# Tuning a nanobody against bacterial ribosomal protein bL21

The starting design is a 125-residue nanobody modelled against bL21, a protein of the bacterial large ribosomal subunit.

Target: MYAIIETGGKQYRVSPGDVVEVEKLPQEEGAPVTFDRVLLVADGEKVQVGNPFLPGVTVKGTLLGQIKGKKIIVFKYRAKTNYRRKKGHRQRLSRVRIESIEG

Starting nanobody: EVQLVESGGGLVQPGGSLRLSCAASGFTFNVAAMAWFRQAPGKEREGVSGIRTLSGSTYYADSVKGRFTISSDNAKNTVYLQMNSLRPEDTAVYYCARKRTLYKDLLSASYVGYWGKGTLVTVSS

Predicted structure:
């Protein structure tokens, strides 16, 4: 059984017991996390898709830590000046252990 | 909000049959883990049968396998328990339950989110 959740403008496939790295969440380390934007649930070959979210279905987790993501290169090009600039950027992420899919 | 209403209990002779119904509302029934529990006088509440409504997967306590059948009608938001070959030891209050979690031990009282009021089944001569 898995769910697709949406948080921080991104989608994640999650199952109970997974550790996922999502866009930074405000909770402190050890705090409970609830994802209430659930796009679908799959149970074996059966899938229920939301419109756009499944009402009353949530994914519960525990925030494990706030982390920096991999350093990524943000390339900026400005056509008016023919300027190319390479800039480093680190995504802020939260590590979350998925505890349950609840309805 | 969430409501579970059982019906179909009553008095029946050994070897008889009953069909319990649980009308459900206030949640997404098509994505649910539903169960029947029972509690005999002086005993702990025990899991009888469970169903995941999305997949149709069913689970039974060993004491009722082959005699009881759980089913759901997702269009009617209803769970049924068909009880055949009833025995005096099946006498109990039967409770409809919605599990809080969709995947863990459906027959465990752990992770039950909501209980119905119960319906009495008495199996006696």
């Amino acid at each position: 059984m898995y769910a697709i959740i949406e948080t921080g403008g991104k989608q994640y496939r999650v199952s109970p017991g997974d550790v996922v790295e999502v866009e930074k969440l405000p909770q402190e380390e050890g705090a409970p996390v609830t994802f209430d934007r659930v796009l679908l649930v799959a149970d074996g070959e059966k899938v229920q898709v939301g419109n756009p979210f499944l009402p009353g279905v949530t994914v519960k987790g525990t925030l494990l830590g706030q982390i920096k993501g991999k350093k990524i290169i943000v390339f900026k090009y400005r056509a008016k000046t023919n300027y190319r600039r390479k800039k480093g950027h680190r995504q802020r992420l939260s590590r979350v252990r998925i505890e349950s899919i609840e309805g | 909000e969430v409501q579970l209403v059982e019906s179909g209990g009553g008095l029946v002779q050994p070897g008889g049959s009953l069909r319990l119904s649980c009308a459900a509302s206030g949640f997404t029934f098509n994505v649910a883990a539903m169960a029947w529990f029972r509690q005999a006088p002086g005993k702990e509440r025990e899991g009888v049968s469970g169903i995941r409504t999305l997949s149709g997967s069913t689970y039974y306590a060993d004491s009722v396998k082959g005699r009881f059948t759980i089913s759901s009608d997702n269009a009617k938001n209803t769970v049924y328990l068909q009880m055949n070959s009833l025995r005096p030891e099946d006498t109990a209050v039967y409770y409809c339950a919605r599990k809080r979690t969709l995947y863990k031990d459906l027959l465990s009282a752990s992770y039950v989110g909501y209980w119905g009021k119960g319906t009495l089944v008495t199996v006696s001569s």

Numbering is sequential along each chain, without antibody insertion codes. In the binder's CDR1, Thr28, Asn30 and Val31 meet target Pro55, Gln48 and Val41. In CDR2, Leu54 lies across a target strand surface, while Arg52 and Ser55 hold target Asp43. CDR3 runs alongside the target's C-terminal stretch, Glu99 to Gly103. Every structure and binding effect here comes from computation, not experiment.

## Mutant 1

Judged against the parent sequence, glutamate in place of Thr28, lysine in place of Arg100 and isoleucine in place of Lys104 confer diminished predicted binding. Binder Glu28 loses the hydrogen bond to target Pro55. Binder Lys100 gives up both the salt bridge to target Glu102 and the backbone bond to target Gly103, probably loosening CDR3. Binder position 104 makes no lasting contact either way.

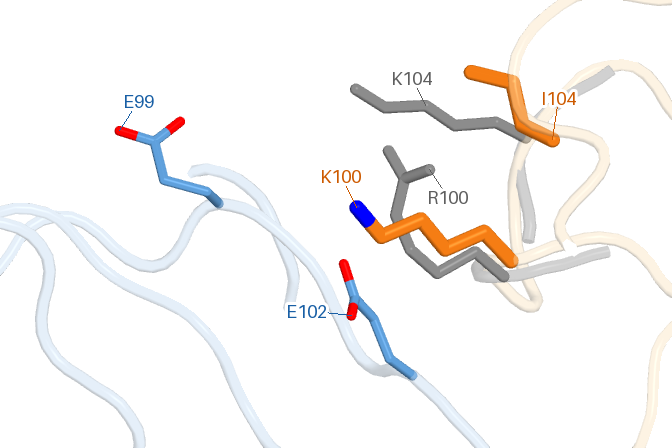
Binder Lys100 and Ile104 with target Glu99 and Glu102, with old side chains gray, new ones orange and target residues blue. In every panel, a dashed line is a polar contact in that particular model; the description keeps to bonds found in a majority of the models.

## Mutant 2

According to the model, tyrosine in place of Leu54, tyrosine in place of Arg100 and phenylalanine in place of Leu102 sharply decrease binding. No reliable complex emerges. Both binder leucines sat closely against the target, so rings may be too bulky there.

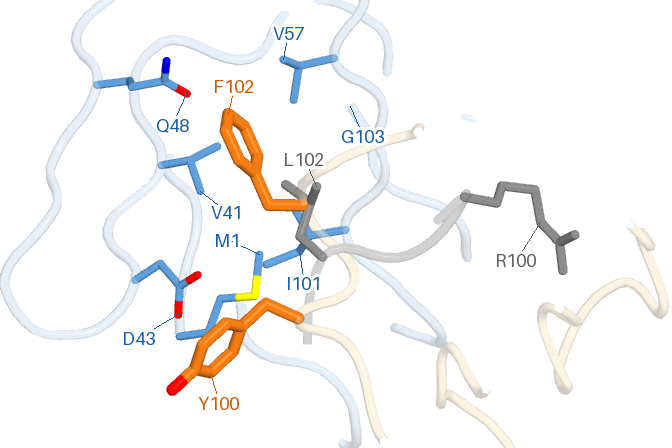
Binder Phe102 and Tyr100 with target Met1, Ile101 and Gly103.

## Mutant 3

For isoleucine in place of Leu54, glutamate in place of Thr101 and threonine in place of Tyr103, the predicted verdict is neutral, so the parent stays. Binder Ile54 preserves leucine's contacts. Binder Glu101 brings a like charge near target Glu102, and binder Thr103 retains only target Pro16. Extra CDR1 packing may offset these changes.

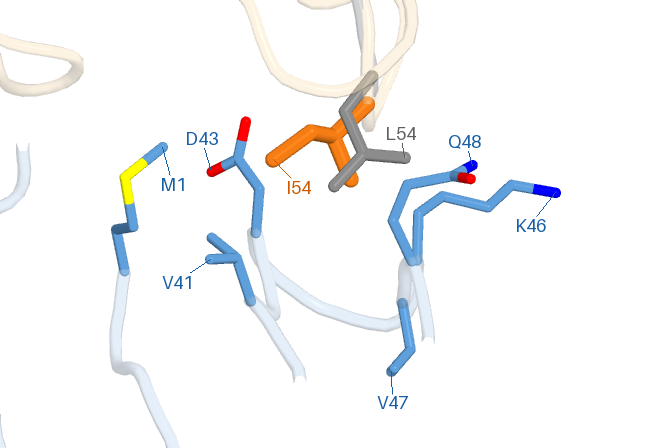
Binder Ile54 with target Val41, Asp43, Lys46, Val47 and Gln48.

## Mutant 4

The mutant with asparagine in place of Thr28 and phenylalanine in place of Leu54 is expected to bind less tightly than the parent sequence. Binder Asn28 preserves the bond to target Pro55. Binder Phe54 leaves target Lys46 and Val47 and reaches Met1, suggesting that the ring fits this surface poorly.

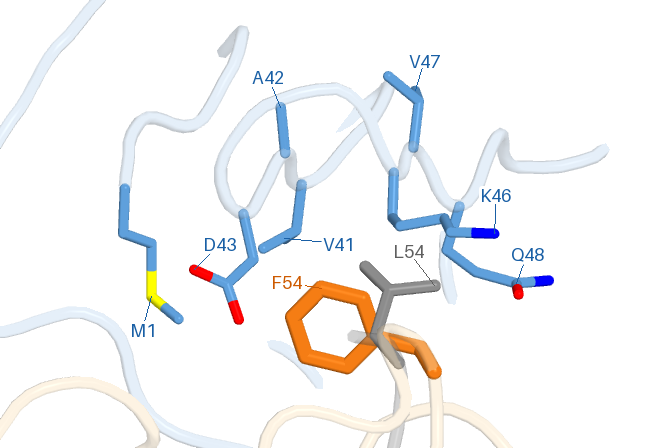
Binder Phe54 with target Met1, Val41, Asp43, Lys46 and Gln48.

## Mutant 5

Introducing isoleucine in place of Leu54, leucine in place of Ser55 and phenylalanine in place of Tyr103 greatly lowers predicted affinity. The binder's placement becomes uncertain. Ile54 was tolerated earlier, so suspicion falls on the other edits, especially Leu55, which cannot replace serine's hydrogen bond to target Asp43.

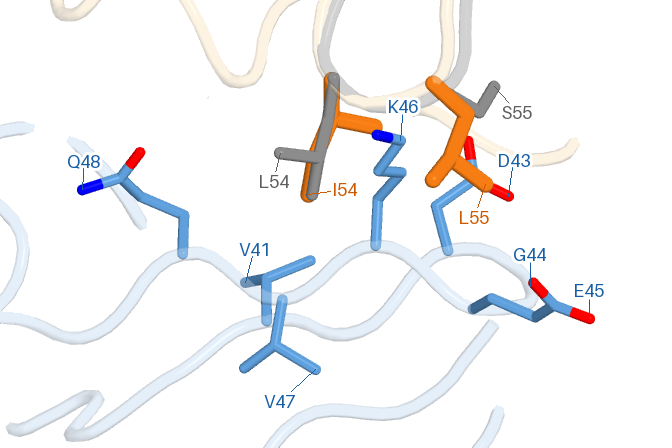
Binder Ile54 and Leu55, overlaid on the parent pose, with target Val41, Asp43 and Lys46.

## Mutant 6

With valine in place of Arg100 and aspartate in place of Tyr103, predicted binding improves, and this becomes the parent sequence. Binder Val100 loses its salt bridge but keeps the backbone bond to target Gly103. Binder Asp103 hydrogen-bonds to the backbone of target Ile101, and binder Lys104 takes over tyrosine's bond to target Glu99. The smaller residues may let CDR3 settle closer, though neither edit is isolated.

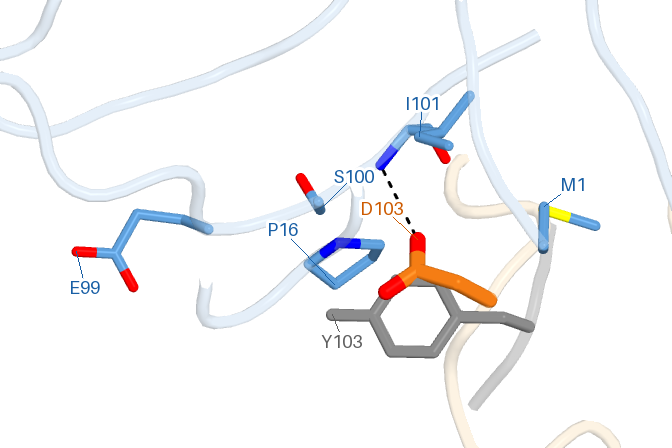
Binder Asp103 with target Pro16, Glu99, Ser100 and Ile101.

## Mutant 7

Against the new parent, histidine in place of Arg52, histidine in place of Arg98 and tyrosine in place of Lys104 confer much weaker predicted binding. The model finds no dependable arrangement. These edits strip positive charge from binder residues that bonded to target Asp43, Gly103 and Glu99, a plausible cost on an acidic surface.

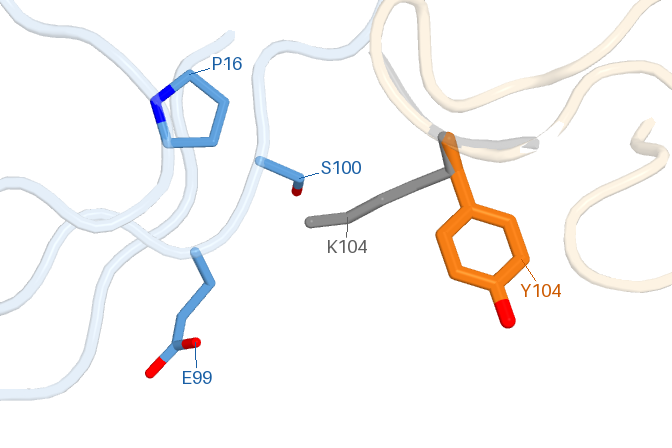
Binder Tyr104 with target Pro16, Glu99 and Ser100.

## Mutant 8

In the model, tyrosine in place of Leu54, glycine in place of Ser55 and lysine in place of Leu102 decrease binding severely. No convincing pose remains to inspect. The binder loses both interface leucines and the hydroxyl facing target Asp43, and any of these could matter.

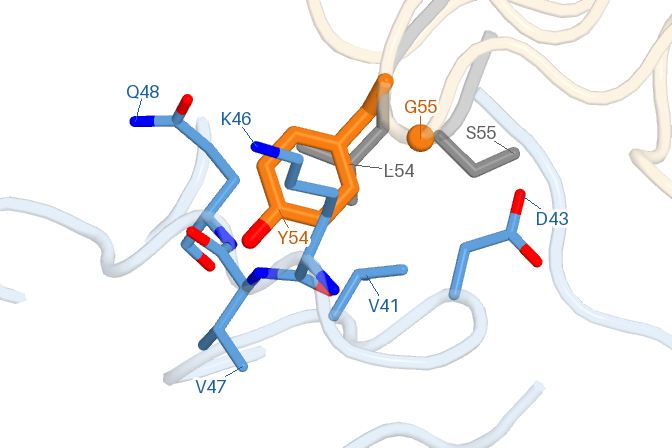
Binder Tyr54 and Gly55, overlaid on the parent pose, with target Val41, Asp43 and Gln48.

## Mutant 9

Looking at serine in place of Asn30, isoleucine in place of Val31 and lysine in place of Val100, the computed verdict is neutral, and the parent is retained. Binder Ser30 only grazes target Gln48, as asparagine did, while binder Ile31 keeps Gln48 but loses target Val41. Unlike in mutant 1, binder Lys100 keeps the backbone bond to target Gly103, which may explain the tolerance.

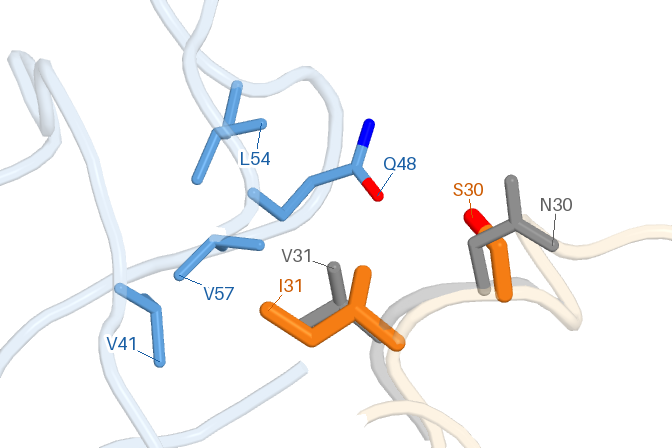
Binder Ile31 and Ser30 with target Val41, Gln48 and Val57.

## Mutant 10

With alanine in place of Ser55 and asparagine in place of Asp103, the binder is predicted to hold less tightly. Binder Asn103 reproduces aspartate's contacts, whereas binder Ala55 loses the hydrogen bond to target Asp43. The missing hydroxyl is the likelier cause, although the charge change could contribute.

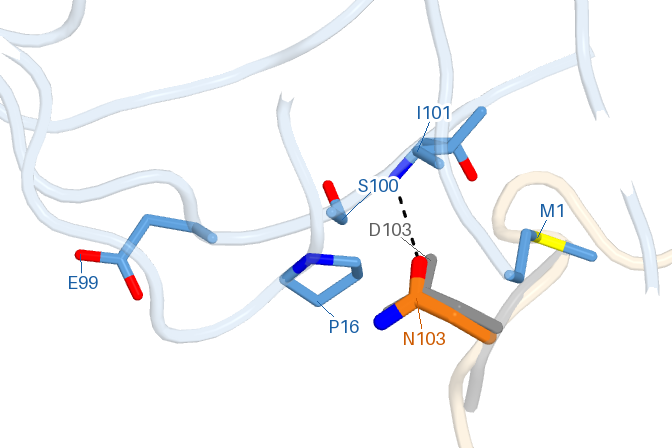
Binder Asn103 with target Pro16, Ser100 and Ile101.

## Mutant 11

Introducing threonine in place of Val31 and methionine in place of Arg98 lowers expected affinity steeply, leaving no trustworthy complex. Binder Val31 touched target Val41 and Gln48, and binder Arg98 bonded to target Gly103. Methionine cannot donate that side-chain hydrogen bond, which may be the greater loss.

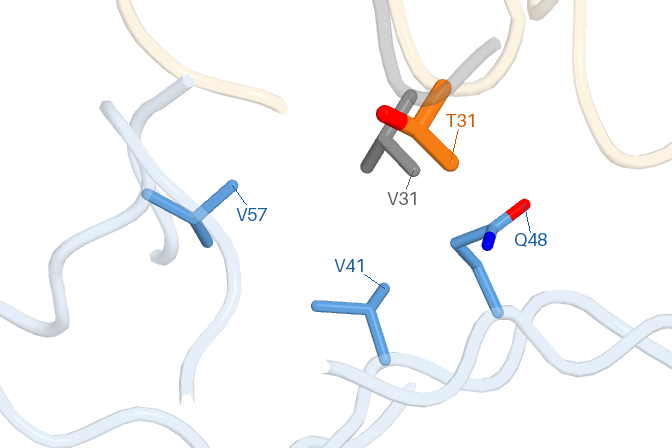
Binder Thr31, overlaid on the parent pose, with target Val41, Gln48 and Val57.

## Mutant 12

With threonine in place of Arg52 and valine in place of Thr101, modelled binding worsens greatly. Binder Thr52 hydrogen-bonds to target Asp43 but loses the salt bridge and the contact with target Met1. Binder Val101 keeps threonine's contacts, although binder Lys104 loses its bond to target Glu99. Losing the arginine probably matters most.

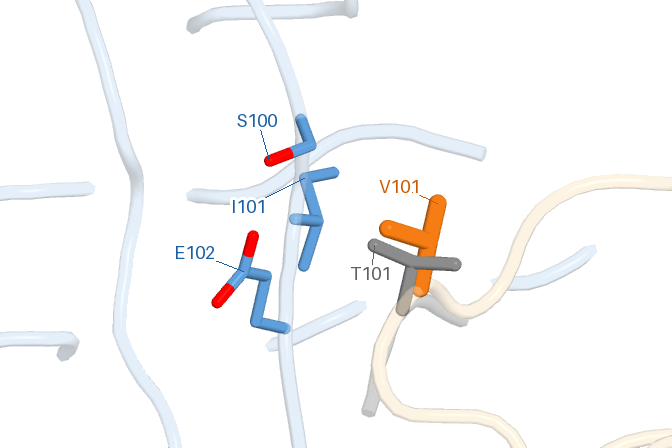
Binder Val101 with target Ser100, Ile101 and Glu102.

## Mutant 13

Compared with the parent sequence, glutamine in place of Thr28, leucine in place of Lys99 and arginine in place of Val100 confer improved predicted binding, and all are carried forward. Binder Arg100 restores the salt bridge to target Glu102, a plausible source of the gain. Binder Gln28 rests against target Pro55 without threonine's hydrogen bond, and binder Leu99 stays peripheral.

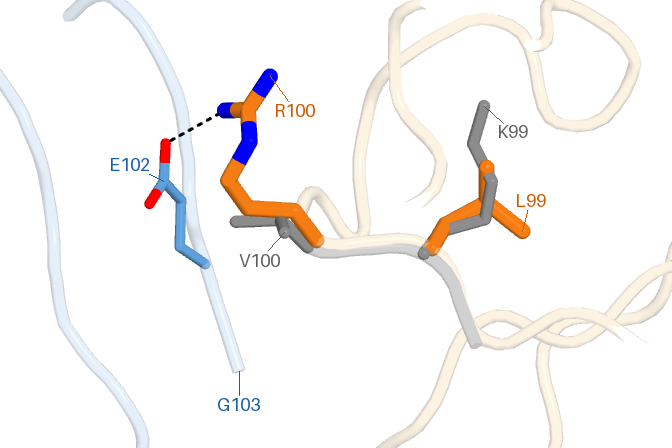
Binder Arg100 and Leu99 with target Glu102 and Gly103.

## Mutant 14

According to the model, leucine in place of Ser55 and asparagine in place of Thr101 strongly decrease binding. The pose is too uncertain to read. Binder Thr101 had touched target Glu102, but the echo of mutant 5 points more toward binder Leu55, a bulky nonpolar group beside target Asp43.

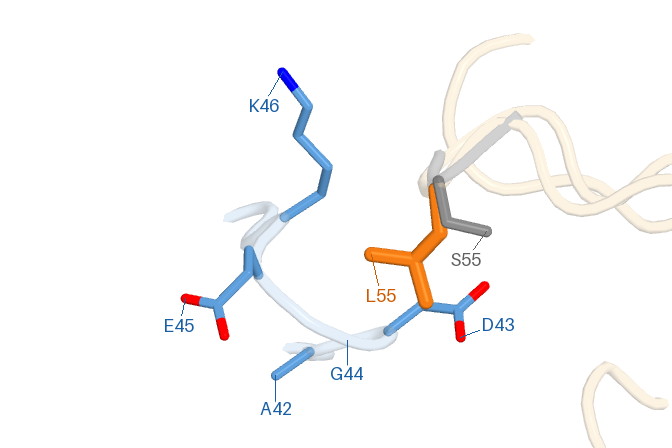
Binder Leu55, overlaid on the parent pose, with target Asp43, Glu45 and Lys46.

## Mutant 15

For threonine in place of Ser57 and lysine in place of Arg100, the predicted verdict is neutral, so neither edit is kept. Binder Thr57 just brushes target Asp43. Binder Lys100 loses target Glu102 but keeps its backbone bond to target Gly103, suggesting that the salt bridge is dispensable.

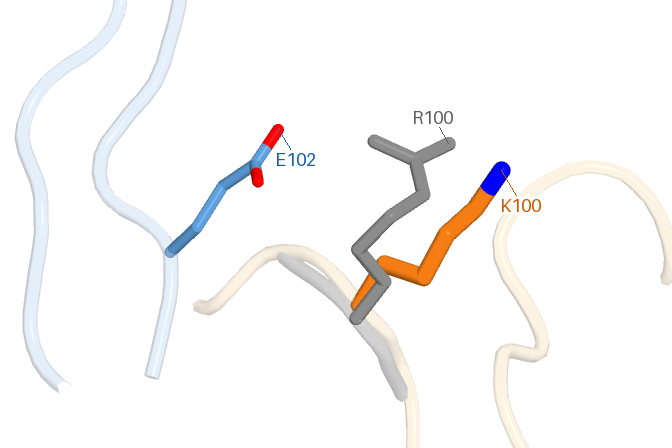
Binder Lys100 with target Glu102.

## Mutant 16

The mutant with tryptophan in place of Asn30 and tyrosine in place of Thr101 is expected to bind less tightly. Binder Trp30 remains marginal, and binder Tyr101 adds contact with target Ser100. However, binder Arg52 loses its salt bridge to target Asp43, so the added bulk may shift the whole binder.

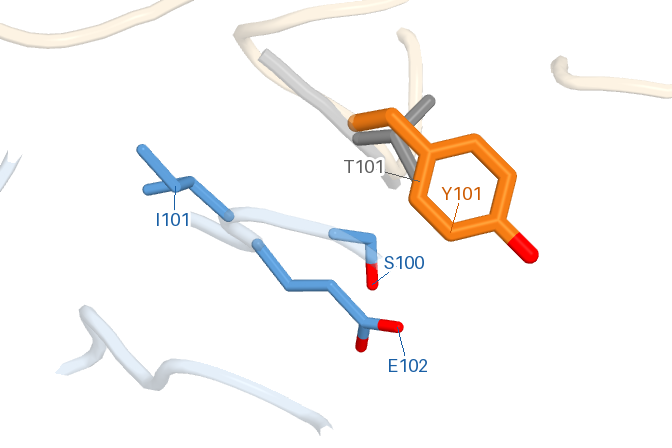
Binder Tyr101 with target Ser100, Ile101 and Glu102.

## Mutant 17

Introducing threonine in place of Val31 and lysine in place of Arg98 raises predicted affinity, and both edits are kept. Binder Thr31 retains target Gln48 but loses Val41. Binder Lys98 preserves the bond to target Gly103, which binder Leu102 now touches again. These contacts do not clearly explain the gain, but Thr31's presence here points to Met98 as the problem in mutant 11.

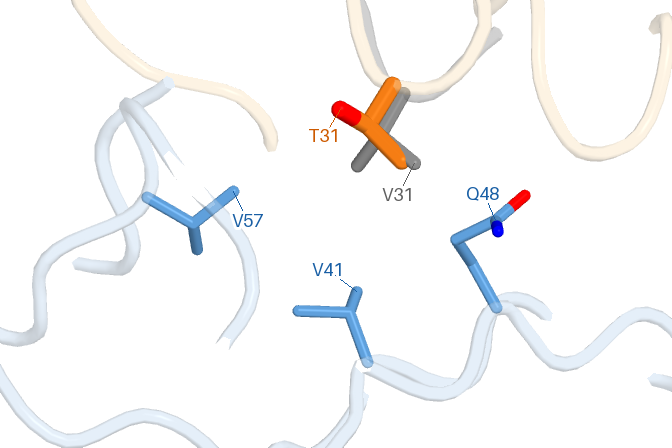
Binder Thr31 with target Val41, Gln48 and Val57.

## What this target wants

The best design is mutant 17, with a confidently modelled interface and far better predicted binding than the start. It carries Gln28, Thr31, Lys98, Leu99 and Asp103, with position 100 back at arginine.

Final nanobody: EVQLVESGGGLVQPGGSLRLSCAASGFQFNTAAMAWFRQAPGKEREGVSGIRTLSGSTYYADSVKGRFTISSDNAKNTVYLQMNSLRPEDTAVYYCAKLRTLDKDLLSASYVGYWGKGTLVTVSS

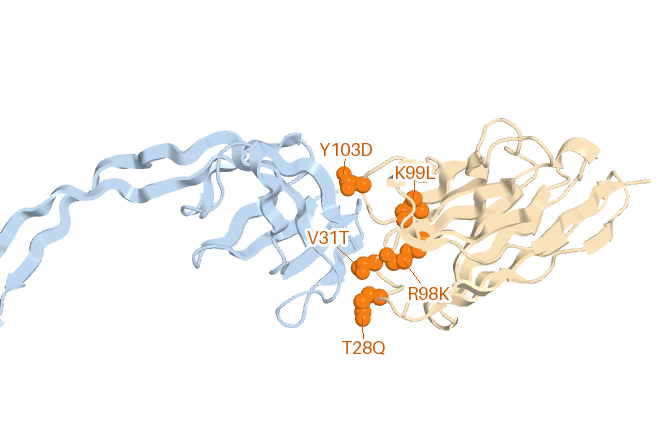
The final complex, with the target pale blue, the binder pale orange and side chains that differ from the start as orange spheres.

Because edits came in groups, individual preferences are inferences. In CDR2, the predictions favor Arg52 and the small hydroxyl of Ser55 against target Asp43, with an aliphatic residue at binder position 54 covering target Val41 and Lys46 to Gln48.

In CDR3, they favor backbone pairing from binder positions 100 and 102 to target Gly103 and Ile101, with leucine at 102. Binder position 98 seems to need a positive hydrogen-bond donor, perhaps because target Gly103 ends the modelled chain with a carboxylate. Binder Asp103 and Lys104 add bonds to the target backbone, while position 100 accepts arginine, valine or sometimes lysine.

CDR1 appears more forgiving. The predictions argue against aromatic rings at binder position 54, losing the hydroxyl at 55, replacing Leu102, and removing the positive charge at 52 or 98.